Biochemist: The target is the toxin CcdB from Burkholderiales: MARFDLYLNPNEDSRNSTPYVVDVQSDHVGSLPTRVVIPLRRSNLLGYTGAPSDLLPSFVIDGEDCFLDTPAMAAVPAGVLGKRIGSLGEFRGLIADARDRLFGGY

The starting minibinder is: SDFSDEELDKLFAAIAKIEAKDNPEIEEEIKKAIERYKNDPEFRKKKRKKLKSVYKLYKKGKITLEQFANLILAVFLLD

Computed backbone of the complex, before any changes:
């Protein structure tokens, strides 16, 4: 498991609206028993929330328009994540900016 | 109206413990993180800044109670 690894949403009930989660946990030595993840939601769910666009950056993942729902960040047991299906490492700057927006207040 | 930093530390730790109690792996990790928070001033300084930002978002109505509690737990477990 590495930071920015992409997984299918482990919750099948919400997978249609929320197809993926991204691992934002550190790449520390060894396997951690928990990971911190952020859900990636389909962009048709992006509404008039009033939240800044840099808090909710958008990505195209396997031809799908998604956005990072940064305020929905959560810890999960590492064992609930399935196989890695890709990486958002090329978007590390956008993800870092979104986390800074959240933790610095908006 | 005013919580001291020490009072806020206790509040954040209590919230994180409550959120973790149904998940043994998360509960074990949060106990380690809270112990480090108490004993490592650099770790505490970094985490407290983020925890207070999340608390302000909740007080301003920008995040839900569920998001607030999940974020408090996540801040403790992030590096």
């Amino acid at each position: 498991m590495a930071r920015f690894d992409l997984y299918l949403n482990p919750n099948e009930d919400s997978r249609n609206s929320t197809p993926y989660v991204v691992d934002v946990q550190s790449d520390h030595v060894g396997s951690l028993p928990t990971r911190v993840v952020i859900p990636l939601r389909r962009s048709n769910l992006l509404g008039y929330t009033g939240a800044p666009s840099d808090l909710l950056p958008s990505f195209v993942i396997d031809g799908e328009d998604c956005f990072l729902d940064t305020p929905a960040m959560a810890a999960v047991p590492a064992g609930v994540l399935g196989k890695r299906i890709g990486s958002l490492g090329e978007f590390r700057g956008l993800i870092a900016d979104a986390r800074d927006r959240l933790f610095g207040g908006y | 109206s005013d919580f001291s930093d020490e009072e806020l530390d206790k509040l954040f730790a209590a919230i994180a413990k409550i959120e973790a109690k149904d998940n043994p792996e998360i509960e074990e990790e949060i106990k380690k993180a809270i112990e480090r928070y108490k004993n490592d001033p650099e770790f505490r300084k970094k985490k407290r800044k983020k925890l207070k930002s999340v608390y302000k978002l909740y007080k301003k109505g920008k995040i839900t109670l569920e998001q607030f509690a999940n974020l408090i737990l996540a801040v403790f477990l992030l590096d």

Structural biologist: Every structure and binding outcome here comes from prediction, not measurement.

Biochemist: Should E6A bind worse than the starting design?

Structural biologist: Yes, it is predicted to bind worse. Neither glutamate nor alanine makes steady target contact from the binder's first helix, so the contacts don't explain it.

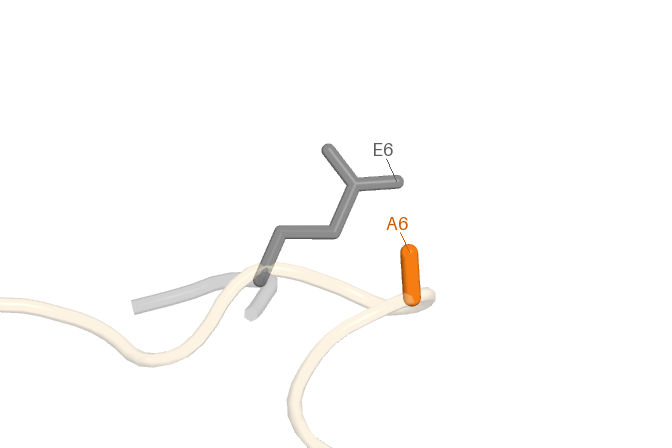
E6A, with no target residue near enough to draw; close-ups show old side chains gray, new ones orange and target residues blue. Only one of the repeated predictions is pictured each time, with dashes for its possible hydrogen bonds; the text goes by what most predictions agree on, which may be fewer bonds.

Biochemist: Does E25N/N70S reduce the binder's hold?

Structural biologist: Yes, the predicted hold drops sharply. Binder E25 rests against target P77, and binder N70 against target A74. With both shortened, no reliable pose emerges, and neither swap can be singled out.

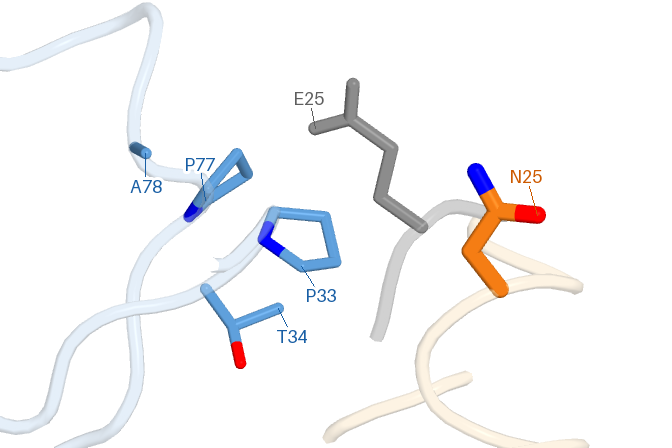
E25N laid onto the earlier pose, near target P33, T34 and P77.

Biochemist: Is F3K predicted to strengthen or weaken binding?

Structural biologist: To strengthen it, so it becomes the incumbent. Neither residue at this binder loop position steadily touches the target. Lysine may suit solvent better than phenylalanine, but the contacts show no cause.

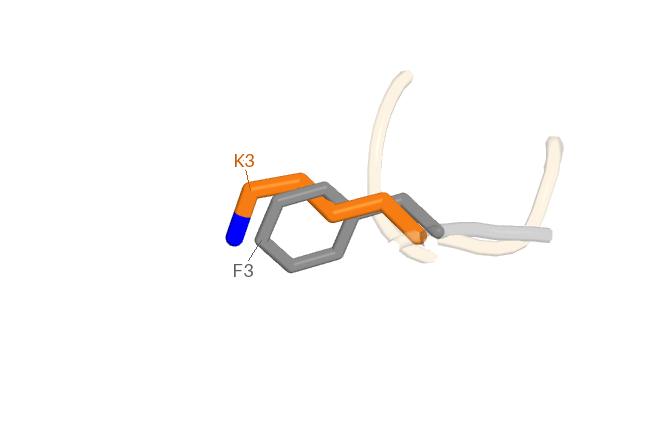
F3K, with no target residue near enough to draw.

Biochemist: True or false: adding E29A gives looser binding than the incumbent.

Structural biologist: False; predicted binding is roughly equal, and the incumbent stays. In binder helix 2, glutamate lies against target P33 and T34, while alanine only grazes T34. That packing seems dispensable.

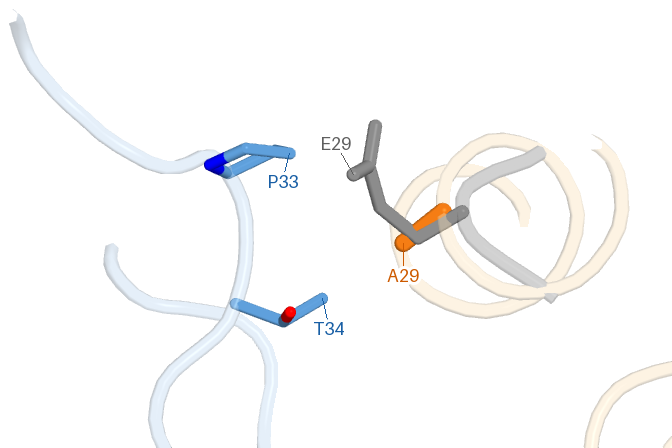
E29A beside target P33 and T34.

Biochemist: Does K45A/K50P make a weaker binder?

Structural biologist: Yes, far weaker in the prediction. Binder position 45 has no steady contact either way. Proline at 50 still meets target F103 and removes a positive charge near target R99, but may distort helix 3. Binder S53 also shifts its hydrogen bond from the target's F103 backbone to L102.

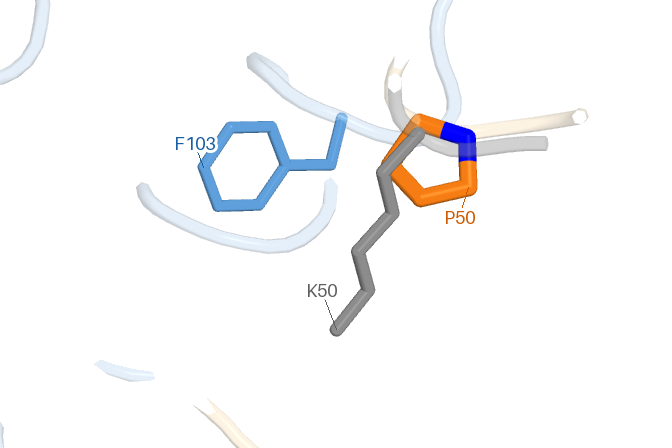
K50P beside target F103.

Biochemist: Should I26V bind worse than the incumbent?

Structural biologist: Yes, worse by prediction. In binder helix 2, isoleucine spans target T34, V76 and P77. Valine, one carbon smaller, reaches only T34, probably leaving this patch underfilled.

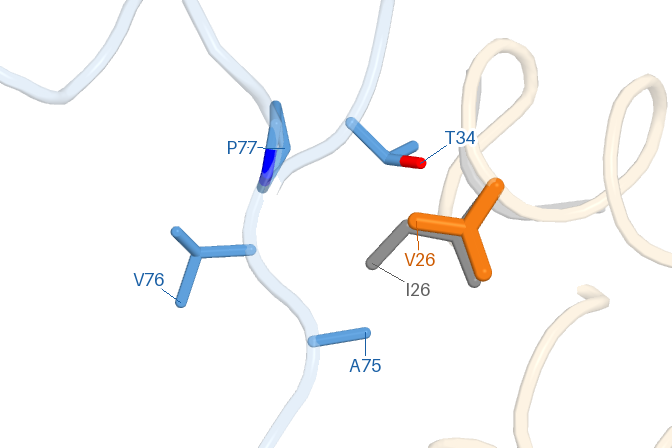
I26V with target T34, A75, V76 and P77.

Biochemist: Does I26V/S53N reduce the hold?

Structural biologist: No, the modelled hold is about level, and the incumbent stays. Binder V26 now touches target T34 and P77. In helix 3, asparagine keeps serine's hydrogen bond to the target's F103 backbone but lies against G104 and G105 instead of F103. Since I26V alone loses ground, S53N appears to compensate.

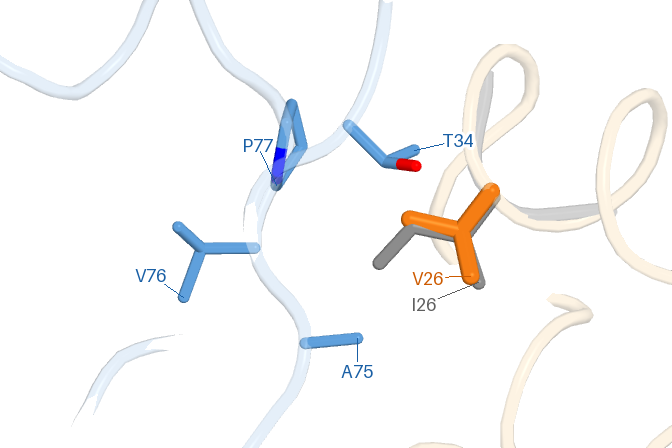
I26V in the paired design, with target T34, A75, V76 and P77.

Biochemist: Is K50A/L78D predicted to strengthen or weaken binding?

Structural biologist: To weaken it greatly. Binder A50 still touches target F103. In the binder's tail, L78 nestles against target V36, R99 and F103; aspartate instead hydrogen-bonds to target Q25 and S26 and forms a salt bridge with R99. Those bonds may not repay the lost hydrophobic packing, though K50A could contribute.

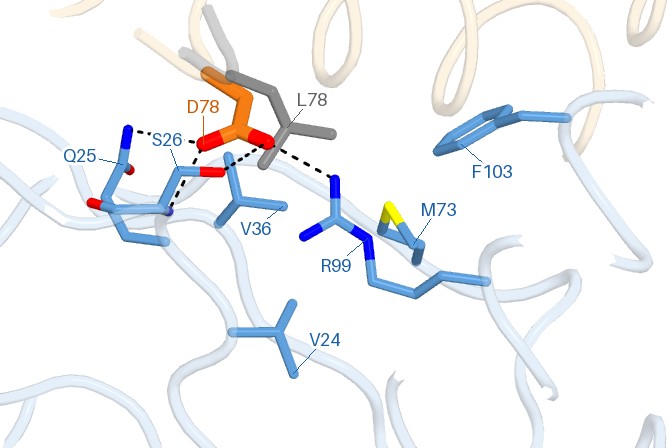
L78D among target Q25, S26, V36, R99 and F103.

Biochemist: True or false: S53N/V54L binds less tightly than the incumbent.

Structural biologist: False; it is predicted to bind more tightly and becomes the incumbent, retaining F3K. Binder N53 again keeps the backbone hydrogen bond and covers target G104 and G105. Valine at 54 touches only target F103, whereas leucine also reaches L102. Fuller coverage of this helix end plausibly helps, though the swaps share the credit.

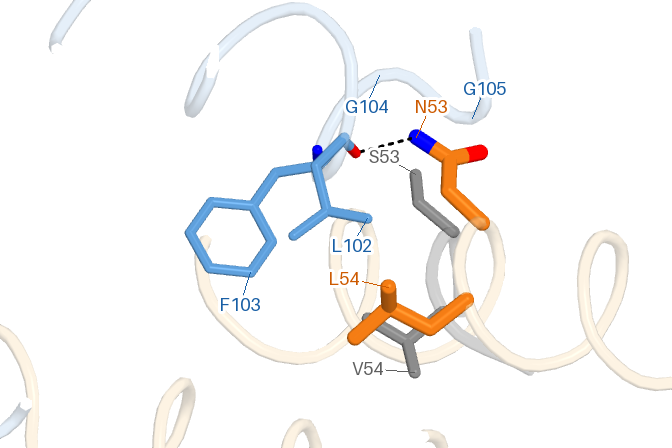
S53N/V54L against target L102, F103, G104 and G105.

Biochemist: Does L77M/D79K make a weaker binder?

Structural biologist: Yes, a much weaker one is predicted. Binder M77 keeps leucine's backbone hydrogen bond to target Q25 and adds packing on T34 and A75. Binder K79 trades aspartate's hydrogen bond to target S26 for a backbone bond to Q25. Losing the S26 bond may matter, but the swaps aren't separated.

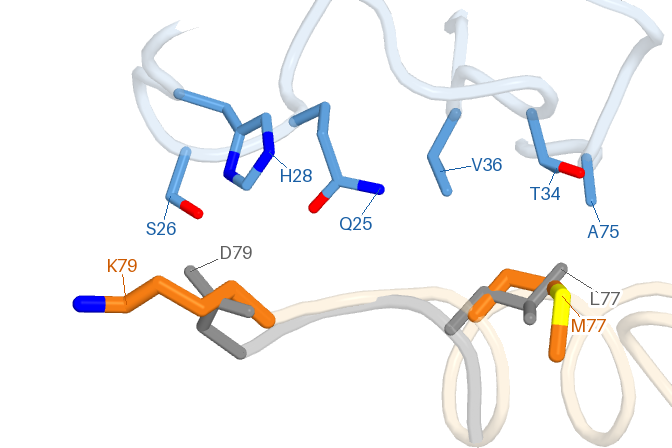
L77M/D79K near target Q25, S26, T34 and A75.

Biochemist: Should N53Y/L71M bind worse than the incumbent?

Structural biologist: Yes, far worse, with no trustworthy predicted pose. Tyrosine may be too bulky where binder N53 bonds to the target backbone. Methionine also replaces binder L71, which sits in helix 4 against target M73 and L102, so either could be responsible.

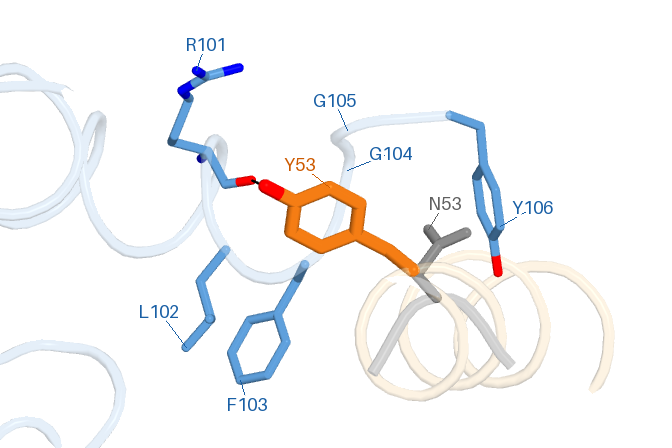
N53Y near target L102, F103, G104 and G105.

Biochemist: Does N70Y/L71K reduce the hold?

Structural biologist: Yes, the predicted hold falls steeply, and the pose is uncertain. A large ring replaces binder N70 beside target A74, and a charge replaces binder L71 against target M73 and L102. Burying lysine there would probably be costly.

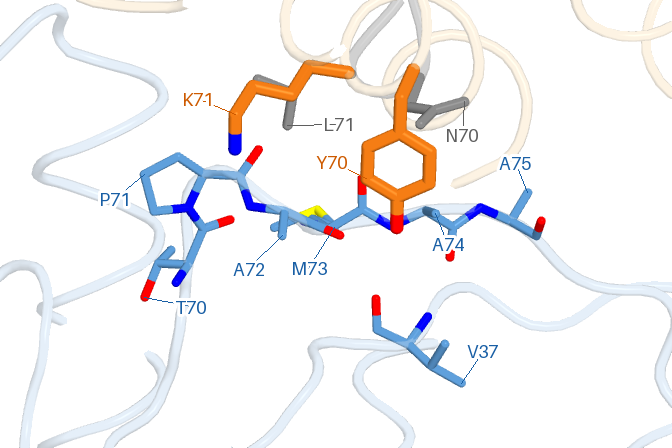
N70Y/L71K laid onto the earlier pose, near target P71, M73 and A74.

Biochemist: Is L54H/L57P predicted to strengthen or weaken binding?

Structural biologist: To weaken it severely, leaving no dependable pose. Binder L54 covers target L102 and F103, and binder L57 covers target G105 and Y106. Histidine is more polar and proline disrupts helices, so both plausibly undermine helix 3's hydrophobic face.

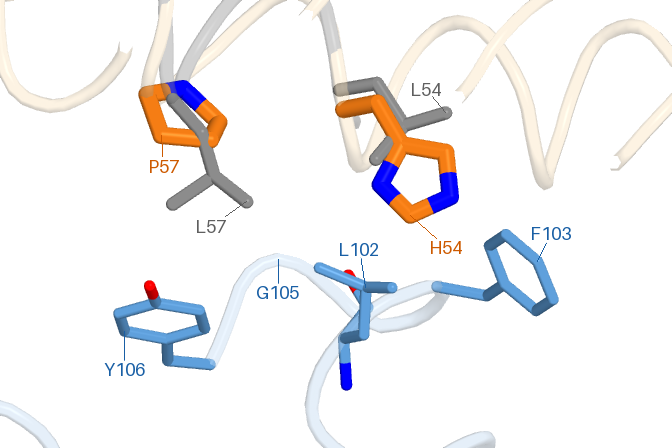
L54H/L57P laid onto the earlier pose, near target L102, F103, G105 and Y106.

Biochemist: True or false: N23F/N70K binds less tightly than the incumbent.

Structural biologist: True, according to the prediction. Binder loop residue N23 touches only target P77; phenylalanine adds T34, A75 and V76, while binder I26 loses A75 and V76. The ring may simply displace the isoleucine. Binder K70 keeps asparagine's contact with target A74, so its share is unclear.

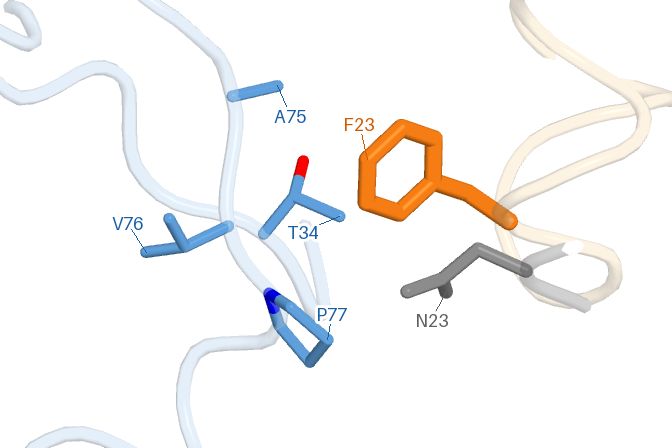
N23F against target T34, A75, V76 and P77.

Biochemist: Does E29A/K50P make a weaker binder?

Structural biologist: Yes, weaker as modelled. Binder A29 gives up target P33 and just brushes T34, while binder P50 still meets target F103. E29A alone is neutral in the earlier background, so suspicion falls on proline within the helix.

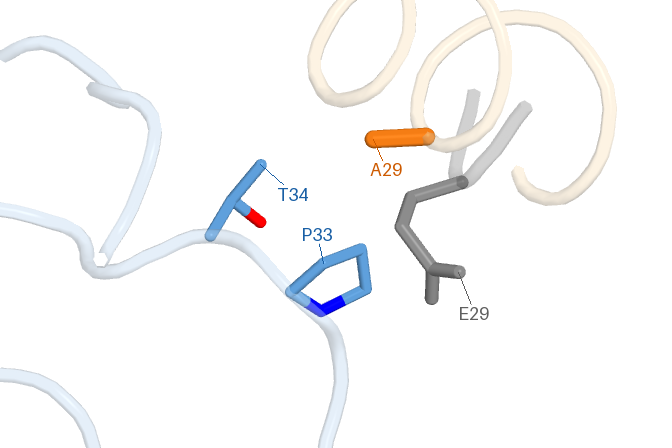
E29A in the paired design, beside target P33 and T34.

Biochemist: Should A74G/L77M bind worse than the incumbent?

Structural biologist: Yes, it is expected to bind far worse, and no pose is convincing. Glycine removes the binder methyl that touches target M73 and may loosen helix 4. L77M, where the binder backbone bonds to target Q25, appears in another heavy loss too, so it remains a suspect.

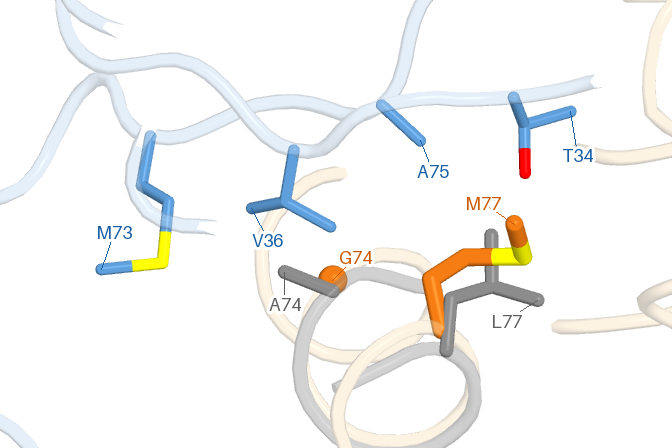
A74G/L77M laid onto the earlier pose, near target T34, V36, M73 and A75.

Biochemist: Does I26E reduce the hold?

Structural biologist: Yes, the computed hold is greatly reduced. The binder's isoleucine covers target T34, A75 and V76; glutamate keeps only T34. A charge seems poorly suited to this largely nonpolar patch.

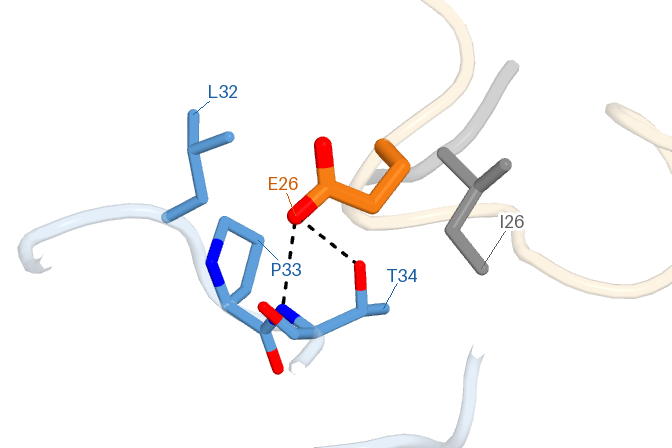
I26E, with the old binder laid onto the new pose, near target L32, P33 and T34.

Biochemist: Is I26F/L54M predicted to strengthen or weaken binding?

Structural biologist: To weaken it substantially. Binder F26 keeps isoleucine's contacts and adds target P77, which binder N23 loses. Binder M54 still meets target L102 and F103, but binder N53 and L57 slip off target G105. Shape may matter more than added bulk, though neither swap is isolated.

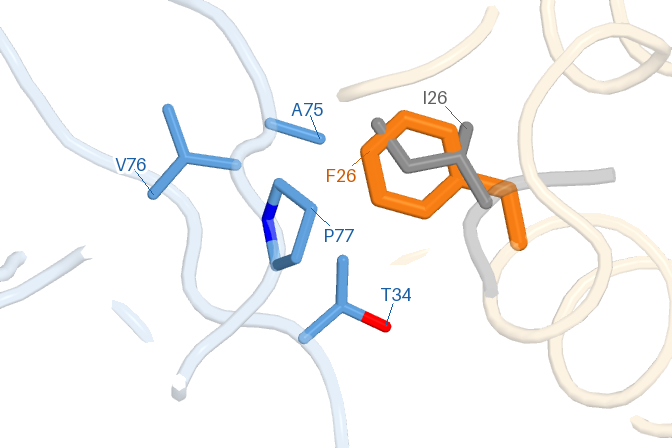
I26F against target T34, A75, V76 and P77.

Biochemist: True or false: K50A binds less tightly than the incumbent.

Structural biologist: True, predicted binding is looser. Alanine keeps lysine's contact with target F103 and, along with binder K46 and K47, meets target Y106. However, binder N53 loses its hydrogen bond to the F103 backbone, and both N53 and L57 leave target G105. Lysine may help keep helix 3 seated.

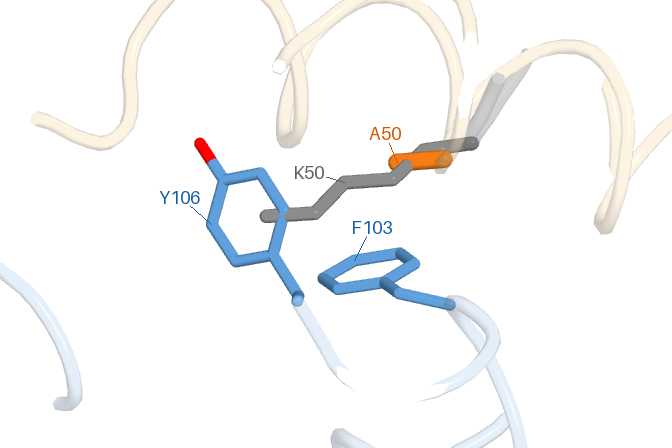
K50A beside target F103 and Y106.

Biochemist: Which design comes out best overall?

Structural biologist: F3K/S53N/V54L, with a confidently modelled interface and far better predicted binding than the start. Its sequence is: SDKSDEELDKLFAAIAKIEAKDNPEIEEEIKKAIERYKNDPEFRKKKRKKLKNLYKLYKKGKITLEQFANLILAVFLLD

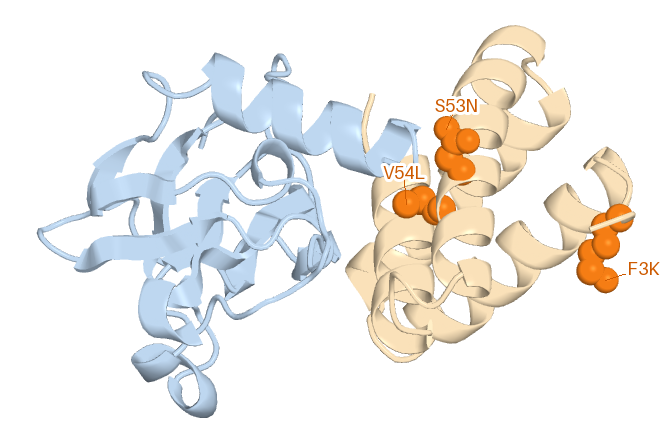
The final complex, target pale blue and binder pale orange, with side chains changed from the start as orange spheres.

Biochemist: What does this target want from a binder?

Structural biologist: The predictions favor well-fitted hydrophobic side chains around target M73, L102 and F103, supplied by binder L54, L71, A74, V75 and L78, with L57 covering target G105 and Y106. They favor isoleucine at binder 26 against target T34, A75 and V76, and lysine at binder 50 beside F103.

The preferred design also bonds binder N53 to the target's F103 backbone, the binder's L77 backbone to target Q25, and binder D79 to target S26. Binder E29 looks replaceable, while binder E6 and K3 seem to matter without steady contact.

The predictions argue against shrinking or charging binder 26. Less certainly, since the evidence comes from paired swaps, they disfavor charges at binder 71 and 78, aromatic rings at 23, 26, 53 and 70, and proline or glycine in the contacting helices. Extra contacts alone do not ensure better predicted binding.